# Mutations in a nanobody directed at UPF0235 protein SAMN06264365_102498

The target was the UPF0235 protein SAMN06264365_102498 from Actinomycetota.

Target sequence: MARREVPSGVSVPVRVRPGAGRTRVGGRYAGPRGPALIVAVGAPAVDGKATEAVRRALADALGVRPAEVALRIGATSRDKVFTVDAPAADLEPILARLLGA

Starting nanobody, the initial reference: QVQLQESGGGLVQPGGSLRLSCAASGFTLSTYLTYWVRQAPGEGREWVSVIGSKGGTTYYADSVKGRFTIARDNVKNTLYLLMDSLKSDDTAVYYCAALKTGPNSNVFILHWGQGTQVTVSS

Computed backbone of the complex, before any changes:
Amino acid sequence: MARREVPSGVSVPVRVRPGAGRTRVGGRYAGPRGPALIVAVGAPAVDGKATEAVRRALADALGVRPAEVALRIGATSRDKVFTVDAPAADLEPILARLLGA
Amino acid sequence: QVQLQESGGGLVQPGGSLRLSCAASGFTLSTYLTYWVRQAPGEGREWVSVIGSKGGTTYYADSVKGRFTIARDNVKNTLYLLMDSLKSDDTAVYYCAALKTGPNSNVFILHWGQGTQVTVSS
């Protein structure tokens, strides 16, 4: 059984800041699984609304379509992991800028 | 165990040059995306330059294009930033960093240096 290999499948750990005044992607948070990208969204942390807002904000910041970003871990947690269906070489420079912000 | 250590900062006059070094220990720098970020007093961090994990592609912030050169020496396990035509706006603490997305991982692998001060004084 081969692992699910898509060279483009990159895991992006995220720390969600719900209820923010404006959407912002950037900064790093020392999370329980290690460094995570901070994503602030205006949506409240109820019934998946923040998750959907984060998914779209992340897609926009990475220059991919929302369909290429899926939640993998953390449906009811502020500490989430998304998968992004894009080449790691394309995503890494963007991630470095966002994590360094 | 794992460390990035910057050096080569200092005081320089406008128009001068500096070469920053970032020595990695405890891991192999060439398997990482490696980059420089700077932070001026009272300001947010600014991306400066990156060299890709495969080593062939370099990117520069518009503010430093044509003046700065990023290079990586895989034998010495060291990242460099060669800075020419320095201006007062380049005054900042410069940090090097190394990023690797973990294979099928829930985490980033991110190593960050302690910084080296560059001061450009007229």

All structures and changes in binding described here were computed, and none was measured.

## Ser105→Tyr

The CDR3 mutation Ser105→Tyr was predicted to be neutral. Serine and tyrosine both formed hydrogen bonds to target Ser11 and Arg72 through their backbone, which probably explains why the side chain mattered so little.

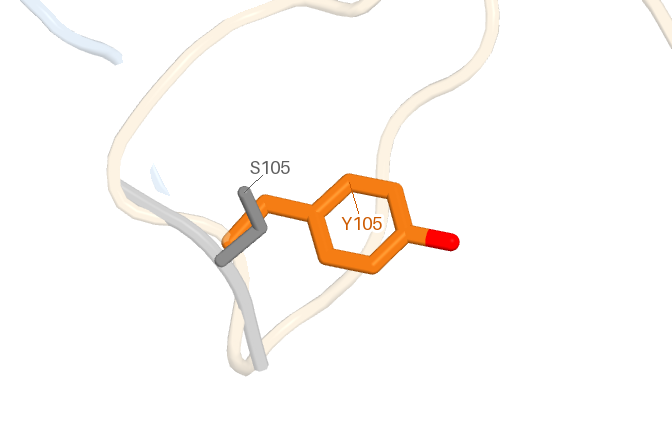
Ser105→Tyr, with the old side chain gray and the new one orange; target residues, blue in the close-ups, are too distant to appear here. Only one of the repeated predictions is pictured each time, with dashes for its possible hydrogen bonds; the discussion ignores those that don't recur across predictions.

## Phe108→Trp

With Phe108→Trp in CDR3, the modelled interface neither improved nor deteriorated. Phenylalanine lay against a hydrophobic patch formed by target Val12, Pro13, Leu95 and Leu99. Tryptophan kept these contacts, reached target Leu37 and hydrogen-bonded to the backbone of target Ser11. The patch thus accommodated a larger ring, but the added contacts brought no net advantage.

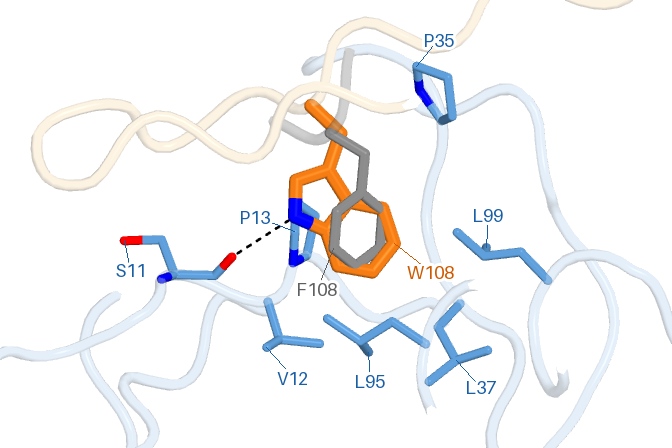
Phe108→Trp among target Ser11, Val12, Pro13, Leu37, Leu95 and Leu99.

## Leu99→Ile

The candidate carrying Leu99→Ile in CDR3 was expected to be a weaker binder. The binder's leucine had rested against the target's own Leu99, whereas the isoleucine variant could not be placed reliably. Isoleucine is similarly hydrophobic but branches closer to the backbone, suggesting that shape mattered against this helix.

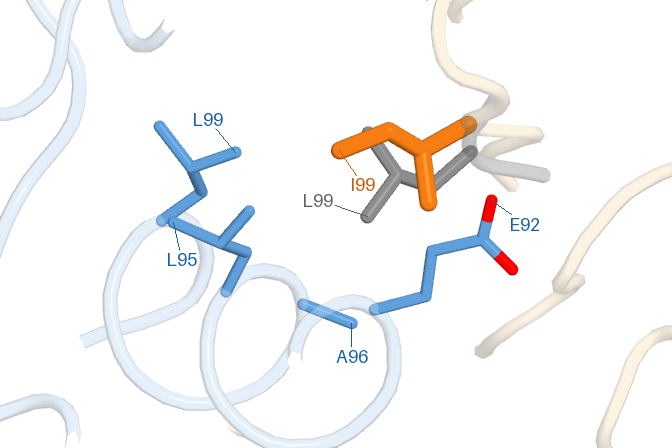
Binder Leu99→Ile beside target Glu92, Leu95, Ala96 and Leu99.

## Leu110→Gly

Leu110→Gly, also in CDR3, was predicted to be strongly deleterious. The leucine only grazed target Arg28, yet without it no dependable binding mode emerged. So slight a contact does not explain the loss; the side chain may also have supported the conformation of the loop.

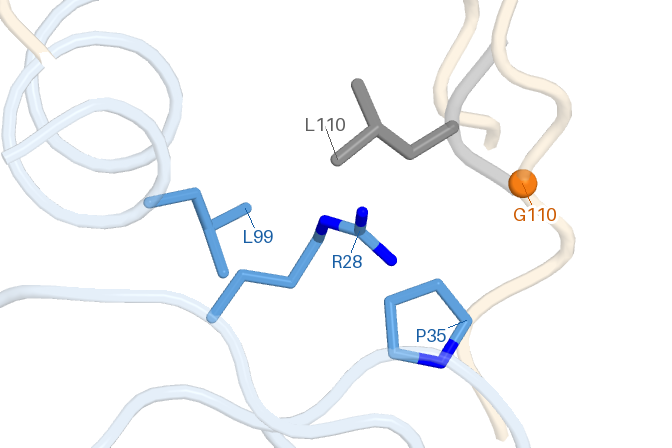
Leu110→Gly near target Arg28, Pro35 and Leu99.

## Phe108→Tyr

The modelled interface deteriorated with Phe108→Tyr. Phenylalanine's seat on target Val12, Pro13, Leu95 and Leu99 gave way to an uncertain placement of the binder. Since the larger tryptophan had been tolerated, the likely difficulty was the cost of burying a hydroxyl group in this nonpolar patch.

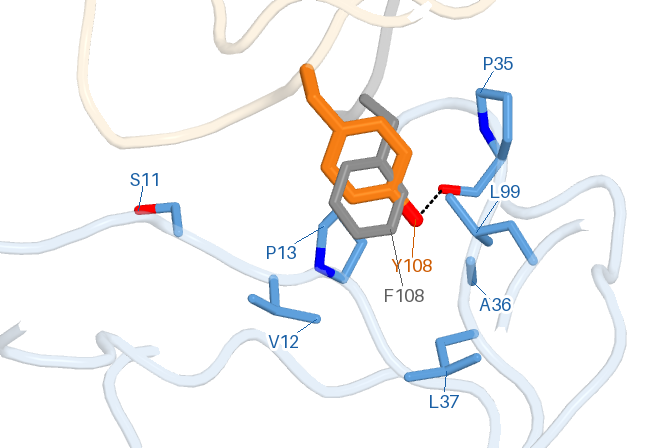
Phe108→Tyr with target Val12, Pro13, Pro35, Leu37 and Leu99.

## Leu33→Arg

In CDR1, Leu33→Arg was expected to give a much weaker binder. Leucine had contacted Glu92 and Pro93 on the target helix, and the arginine variant found no well-defined position. Although arginine could in principle pair with that glutamate, its long, charged side chain may have been hard to accommodate there.

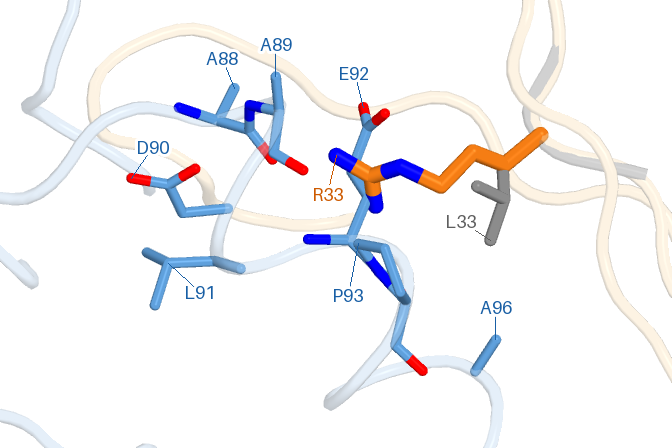
Leu33→Arg, superimposed on the pose of the reference, near target Ala89, Glu92, Pro93 and Ala96.

## Pro103→Arg

Pro103→Arg in CDR3 was predicted to be strongly beneficial, and this candidate replaced the starting design as the reference. Proline had made no persistent contact, and arginine only brushed target Gly9. Nearby, binder Thr101 gained packing and a backbone hydrogen bond with target Glu92, and binder Asn106 met target Ile73, while binder Ser105 and Asn106 lost their hydrogen bonds to target Arg72. Removing proline's backbone constraint may have let the loop settle differently, since arginine's own contact hardly accounted for the gain.

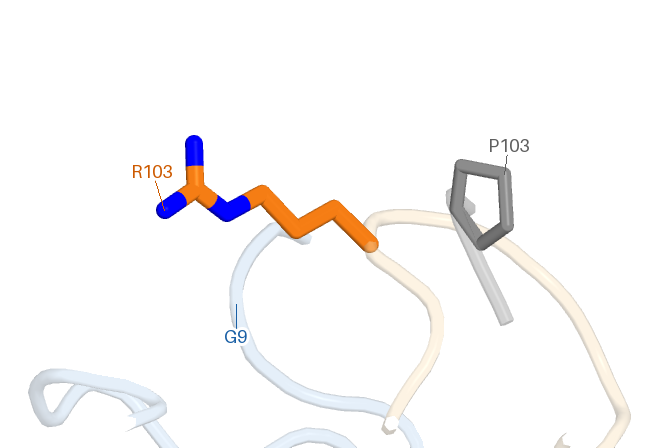
Pro103→Arg next to target Gly9.

## Gly102→Ser + Asn104→Gly

The modelled interface improved with Gly102→Ser + Asn104→Gly, and both mutations joined Arg103 in the reference. Serine preserved glycine's backbone-to-backbone hydrogen bond with target Ser11, while position 104 gave up marginal contacts with target Pro7 and Arg72. Between them, binder Arg103 gained packing against target Val10 and a hydrogen bond to the backbone of target Ala86. A flexible glycine at 104 may have eased the turn, but neither mutation was examined alone.

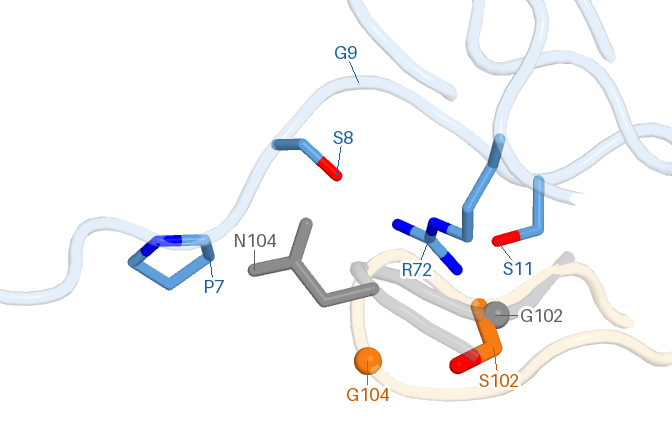
Gly102→Ser + Asn104→Gly with target Pro7, Ser8, Gly9, Ser11 and Arg72.

## Lys100→Asn + Asn106→Leu

A much weaker binder was expected from Lys100→Asn + Asn106→Leu. Position 100 lost its faint contact with target Glu92. Binder Asn106 had, in this reference, hydrogen-bonded to target Arg72 and lain against Ile73 and Val81; leucine offered only packing, against Arg72 and Ile73. Binder Leu99 and Thr101 also lost packing on target Ala96 and Glu92, respectively, and binder Ser102 lost its bond to target Ser11. The disturbance apparently spread along CDR3, though it could not be assigned to either mutation.

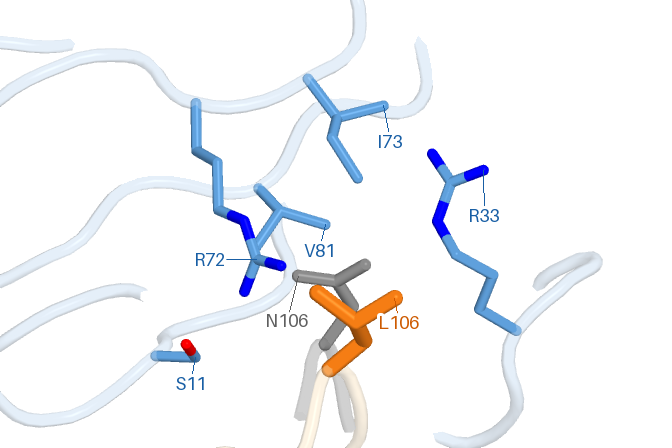
Asn106→Leu beside target Ser11, Arg33, Arg72, Ile73 and Val81.

## Arg103→Gln + Leu110→Asp

Together, Arg103→Gln + Leu110→Asp were predicted to be highly deleterious. Binder Arg103 had hydrogen-bonded to the backbone of target Ser8 and Ala86 and lain along Gly9 and Val10, while binder Leu110 now rested on target Arg28 and Pro35. The candidate yielded no trustworthy complex. Either losing the long cationic side chain or placing a charge at a packing position could have been responsible.

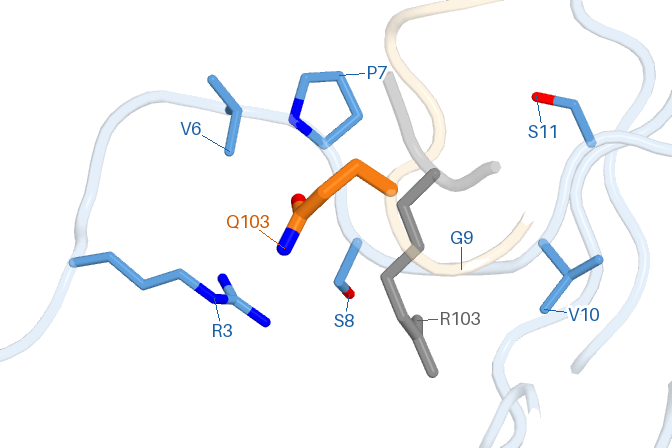
Arg103→Gln near target Arg3 and the stretch from Val6 to Ser11.

## Arg103→Pro

On the reversion Arg103→Pro, the modelled interface deteriorated sharply. Proline merely skimmed target Gly9, lacking arginine's packing on target Val10 and its hydrogen bonds to target Ser8, Ala86 and Arg72. Binder Ser102 also lost its bond to target Ser11, and binder Asn106 left target Val81. This supported the inference that proline held the loop in a less suitable shape.

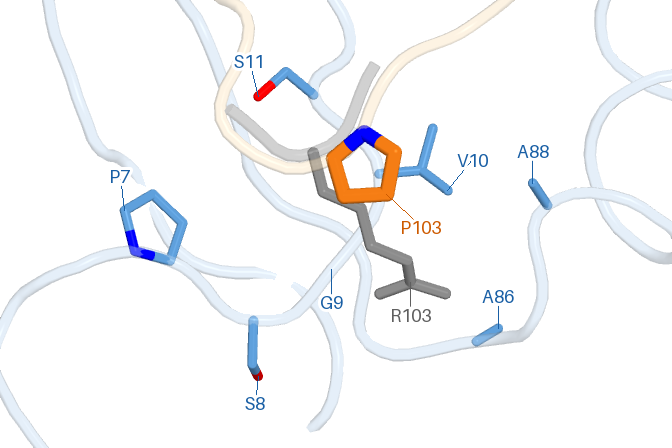
Arg103→Pro with target Ser8, Gly9, Val10, Ser11 and Ala86.

## Tyr35→His + Leu99→Ile

The candidate with Tyr35→His + Leu99→Ile was expected to bind far more weakly. Binder Tyr35 in CDR1 had covered target Ala96, and binder Leu99 had met target Leu95, Ala96 and Leu99; once both were changed, the binder's position was uncertain. Isoleucine had already been unfavorable alone. The smaller, more polar histidine may have further loosened packing on this nonpolar helix face, but its effect was not isolated.

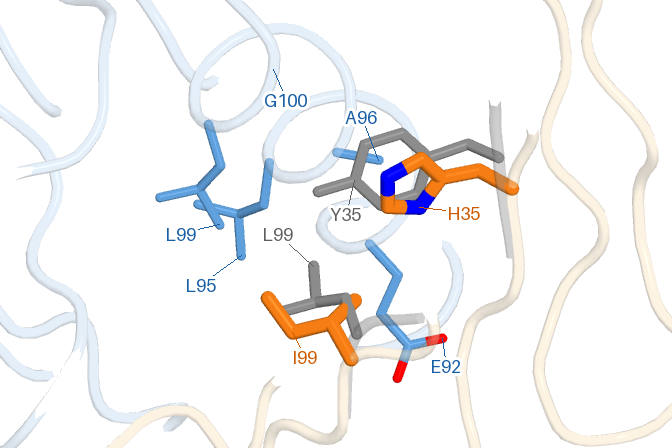
Binder Tyr35→His + Leu99→Ile facing target Glu92, Leu95, Ala96, Leu99 and Gly100.

## Leu33→Ile + Phe108→Trp

Leu33→Ile + Phe108→Trp was predicted to be deleterious. Isoleucine kept contact with target Glu92 but not Pro93, and tryptophan again added target Leu37 and the Ser11 backbone. Although binder Ser53 gained hydrogen bonding to target Glu92, binder Leu99 withdrew from target Leu95 and Ala96, and binder Thr101 from target Val10. The lost hydrophobic packing may have outweighed the additions. Tryptophan had been neutral only in an earlier background, so the cause remained unassigned.

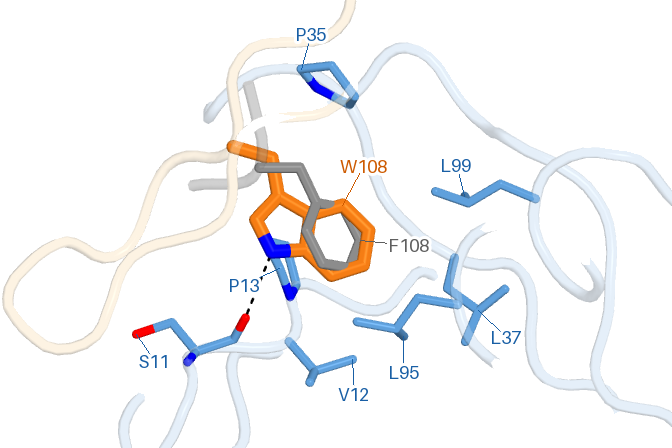
Phe108→Trp surrounded by target Ser11, Val12, Pro13, Leu37, Leu95 and Leu99.

## Leu110→Asp

By itself, Leu110→Asp made the modelled interface deteriorate severely. Leucine's packing on target Arg28 and Pro35 was replaced by no reliable arrangement, despite the possibility of a salt bridge with that arginine. Taken with the glycine variant, this suggested a need for hydrophobic bulk. It also meant that aspartate could have accounted for the earlier result with Arg103→Gln.

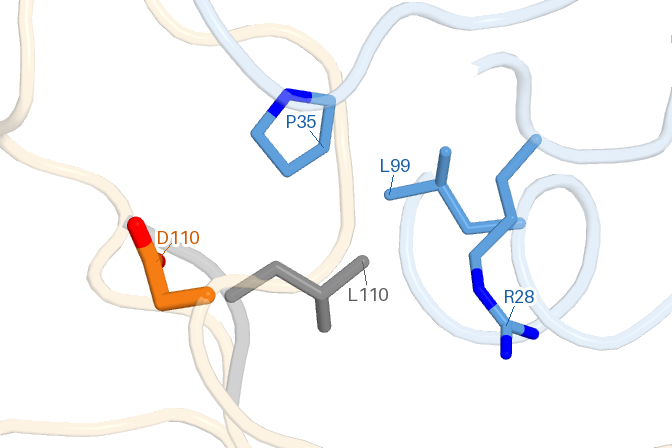
Leu110→Asp, superimposed on the pose of the reference, near target Arg28, Pro35 and Leu99.

## Leu33→Ala

The Leu33→Ala candidate was expected to be a stronger binder and became the reference. Alanine still met target Glu92 but no longer reached Pro93, so the contacts alone did not explain the gain. A small side chain may have relieved crowding against the helix, which would fit the unfavorable predictions for arginine and for the pair containing isoleucine.

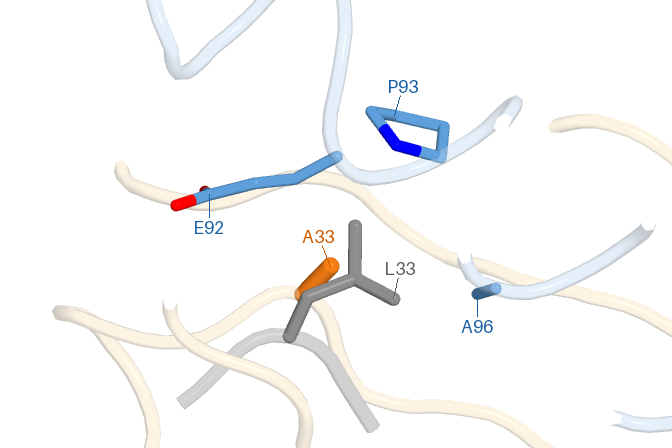
Leu33→Ala against target Glu92, Pro93 and Ala96.

## Ser53→Met + Arg103→Leu

A deleterious effect was predicted for Ser53→Met + Arg103→Leu. In CDR2, methionine packed against target Ala89, where serine had only brushed Ala89 and Glu92. Leucine at 103 stayed on target Gly9 and Val10 but lacked the hydrogen bonds to target Ser8, Ala86 and Arg72. A nonpolar side chain may suit the exposed backbone of these target loops poorly, although methionine could also have contributed.

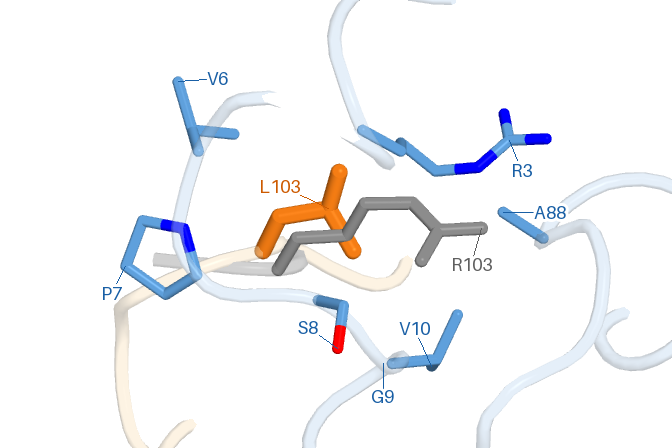
Arg103→Leu beside target Pro7, Ser8, Gly9, Val10 and Ala88.

## Thr101→Asn

Thr101→Asn was expected to weaken binding greatly. Threonine had fitted against target Val10 and Glu92, bonding to the glutamate through both side chain and backbone. Asparagine kept the Val10 contact and the backbone bond, but its side chain turned to the backbone of target Ser11. Binder Ser102 lost its own bond to that serine, and binder Arg103 lost its packing on target Gly9 and Val10. The new hydrogen bond appeared to compete with the loop's existing pairing.

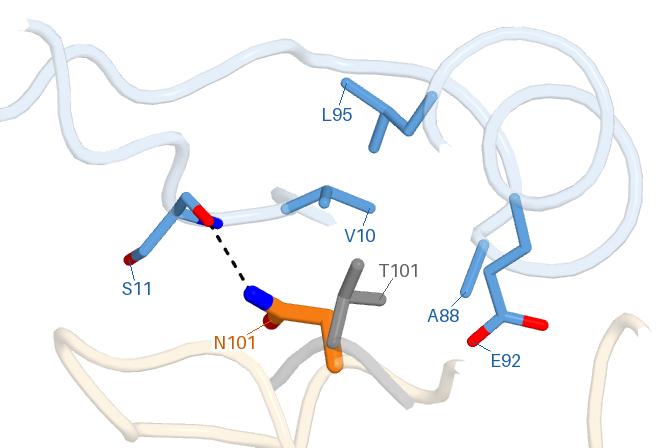
Thr101→Asn among target Val10, Ser11, Ala88, Glu92 and Leu95.

## Thr101→Arg + Asn106→Trp

With Thr101→Arg + Asn106→Trp, the modelled interface deteriorated greatly. Threonine had bridged target Val10 and Glu92, and asparagine had lain on target Ile73 and Val81, but the candidate had no convincing placement. Both replacements were much larger and may have crowded the loop off the target; their separate effects were unknown.

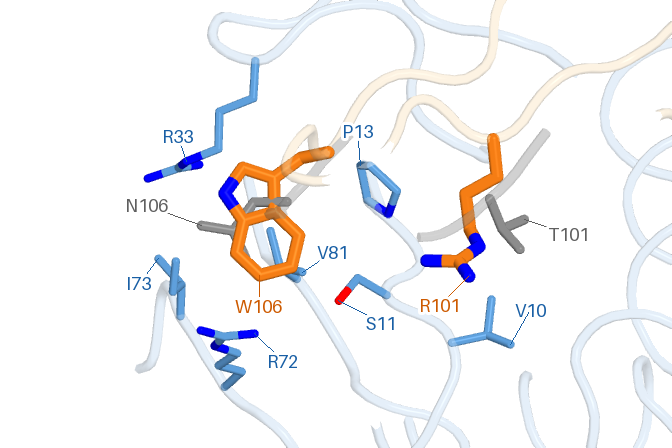
Thr101→Arg + Asn106→Trp with target Val10, Ser11, Arg72, Ile73 and Val81.

## Arg103→Lys

Arg103→Lys was predicted to be neutral, and arginine was retained. Lysine packed only against target Gly9, without arginine's Val10 contact or hydrogen bonds. Those particular interactions therefore seemed dispensable, and a long, flexible, positively charged side chain may have been what mattered.

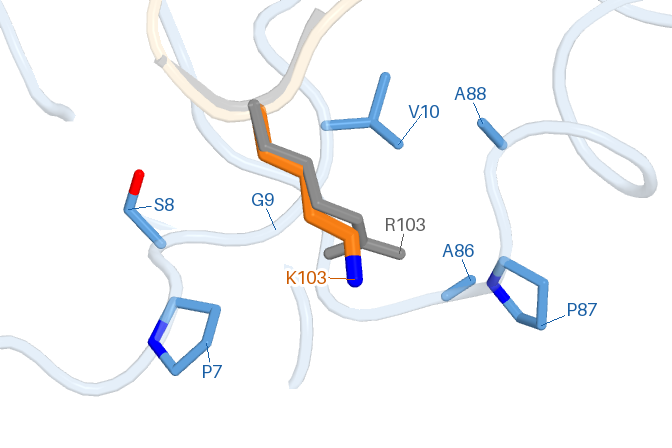
Arg103→Lys near target Ser8, Gly9, Val10 and Ala86.

## Leu33→Ala + Gly102→Ser + Pro103→Arg + Asn104→Gly

The best design overall combined these four mutations. It was expected to be a much stronger binder than the starting nanobody, and its interface was modelled with confidence.

Final sequence: QVQLQESGGGLVQPGGSLRLSCAASGFTLSTYATYWVRQAPGEGREWVSVIGSKGGTTYYADSVKGRFTIARDNVKNTLYLLMDSLKSDDTAVYYCAALKTSRGSNVFILHWGQGTQVTVSS

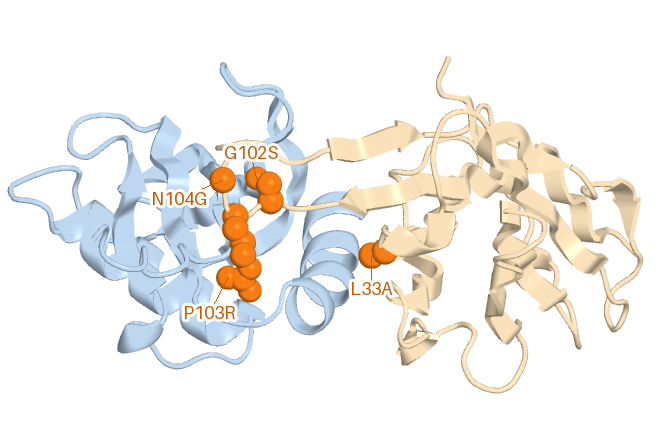
The final complex, with the target pale blue, the binder pale orange and the side chains that differ from the start as orange spheres.

The predictions favored a binder that covered the target's helix with nonpolar side chains while CDR3 paired with the strand at target Ser11. Binder position 108 suited phenylalanine or tryptophan against target Val12, Pro13, Leu95 and Leu99. Leucine was preferred at binder position 99, on the helix, and at 110, beside target Pro35, and the small alanine did best at binder position 33. Binder Tyr35, Trp47, Val50 and Tyr59 completed the cover of the helix, although none was varied alone.

Within CDR3, the predictions favored threonine at 101, linking target Val10 and Glu92, and arginine or lysine at 103, flanked by the Ser102 and Gly104 pair. Position 105, which bound through its backbone, tolerated tyrosine, while binder Asn106 lay on target Ile73 and Val81 and was changed only in unfavorable pairs. The binder residues that the predictions disfavored individually were arginine at 33, isoleucine at 99, asparagine at 101, proline at 103, tyrosine at 108, and glycine or aspartate at 110.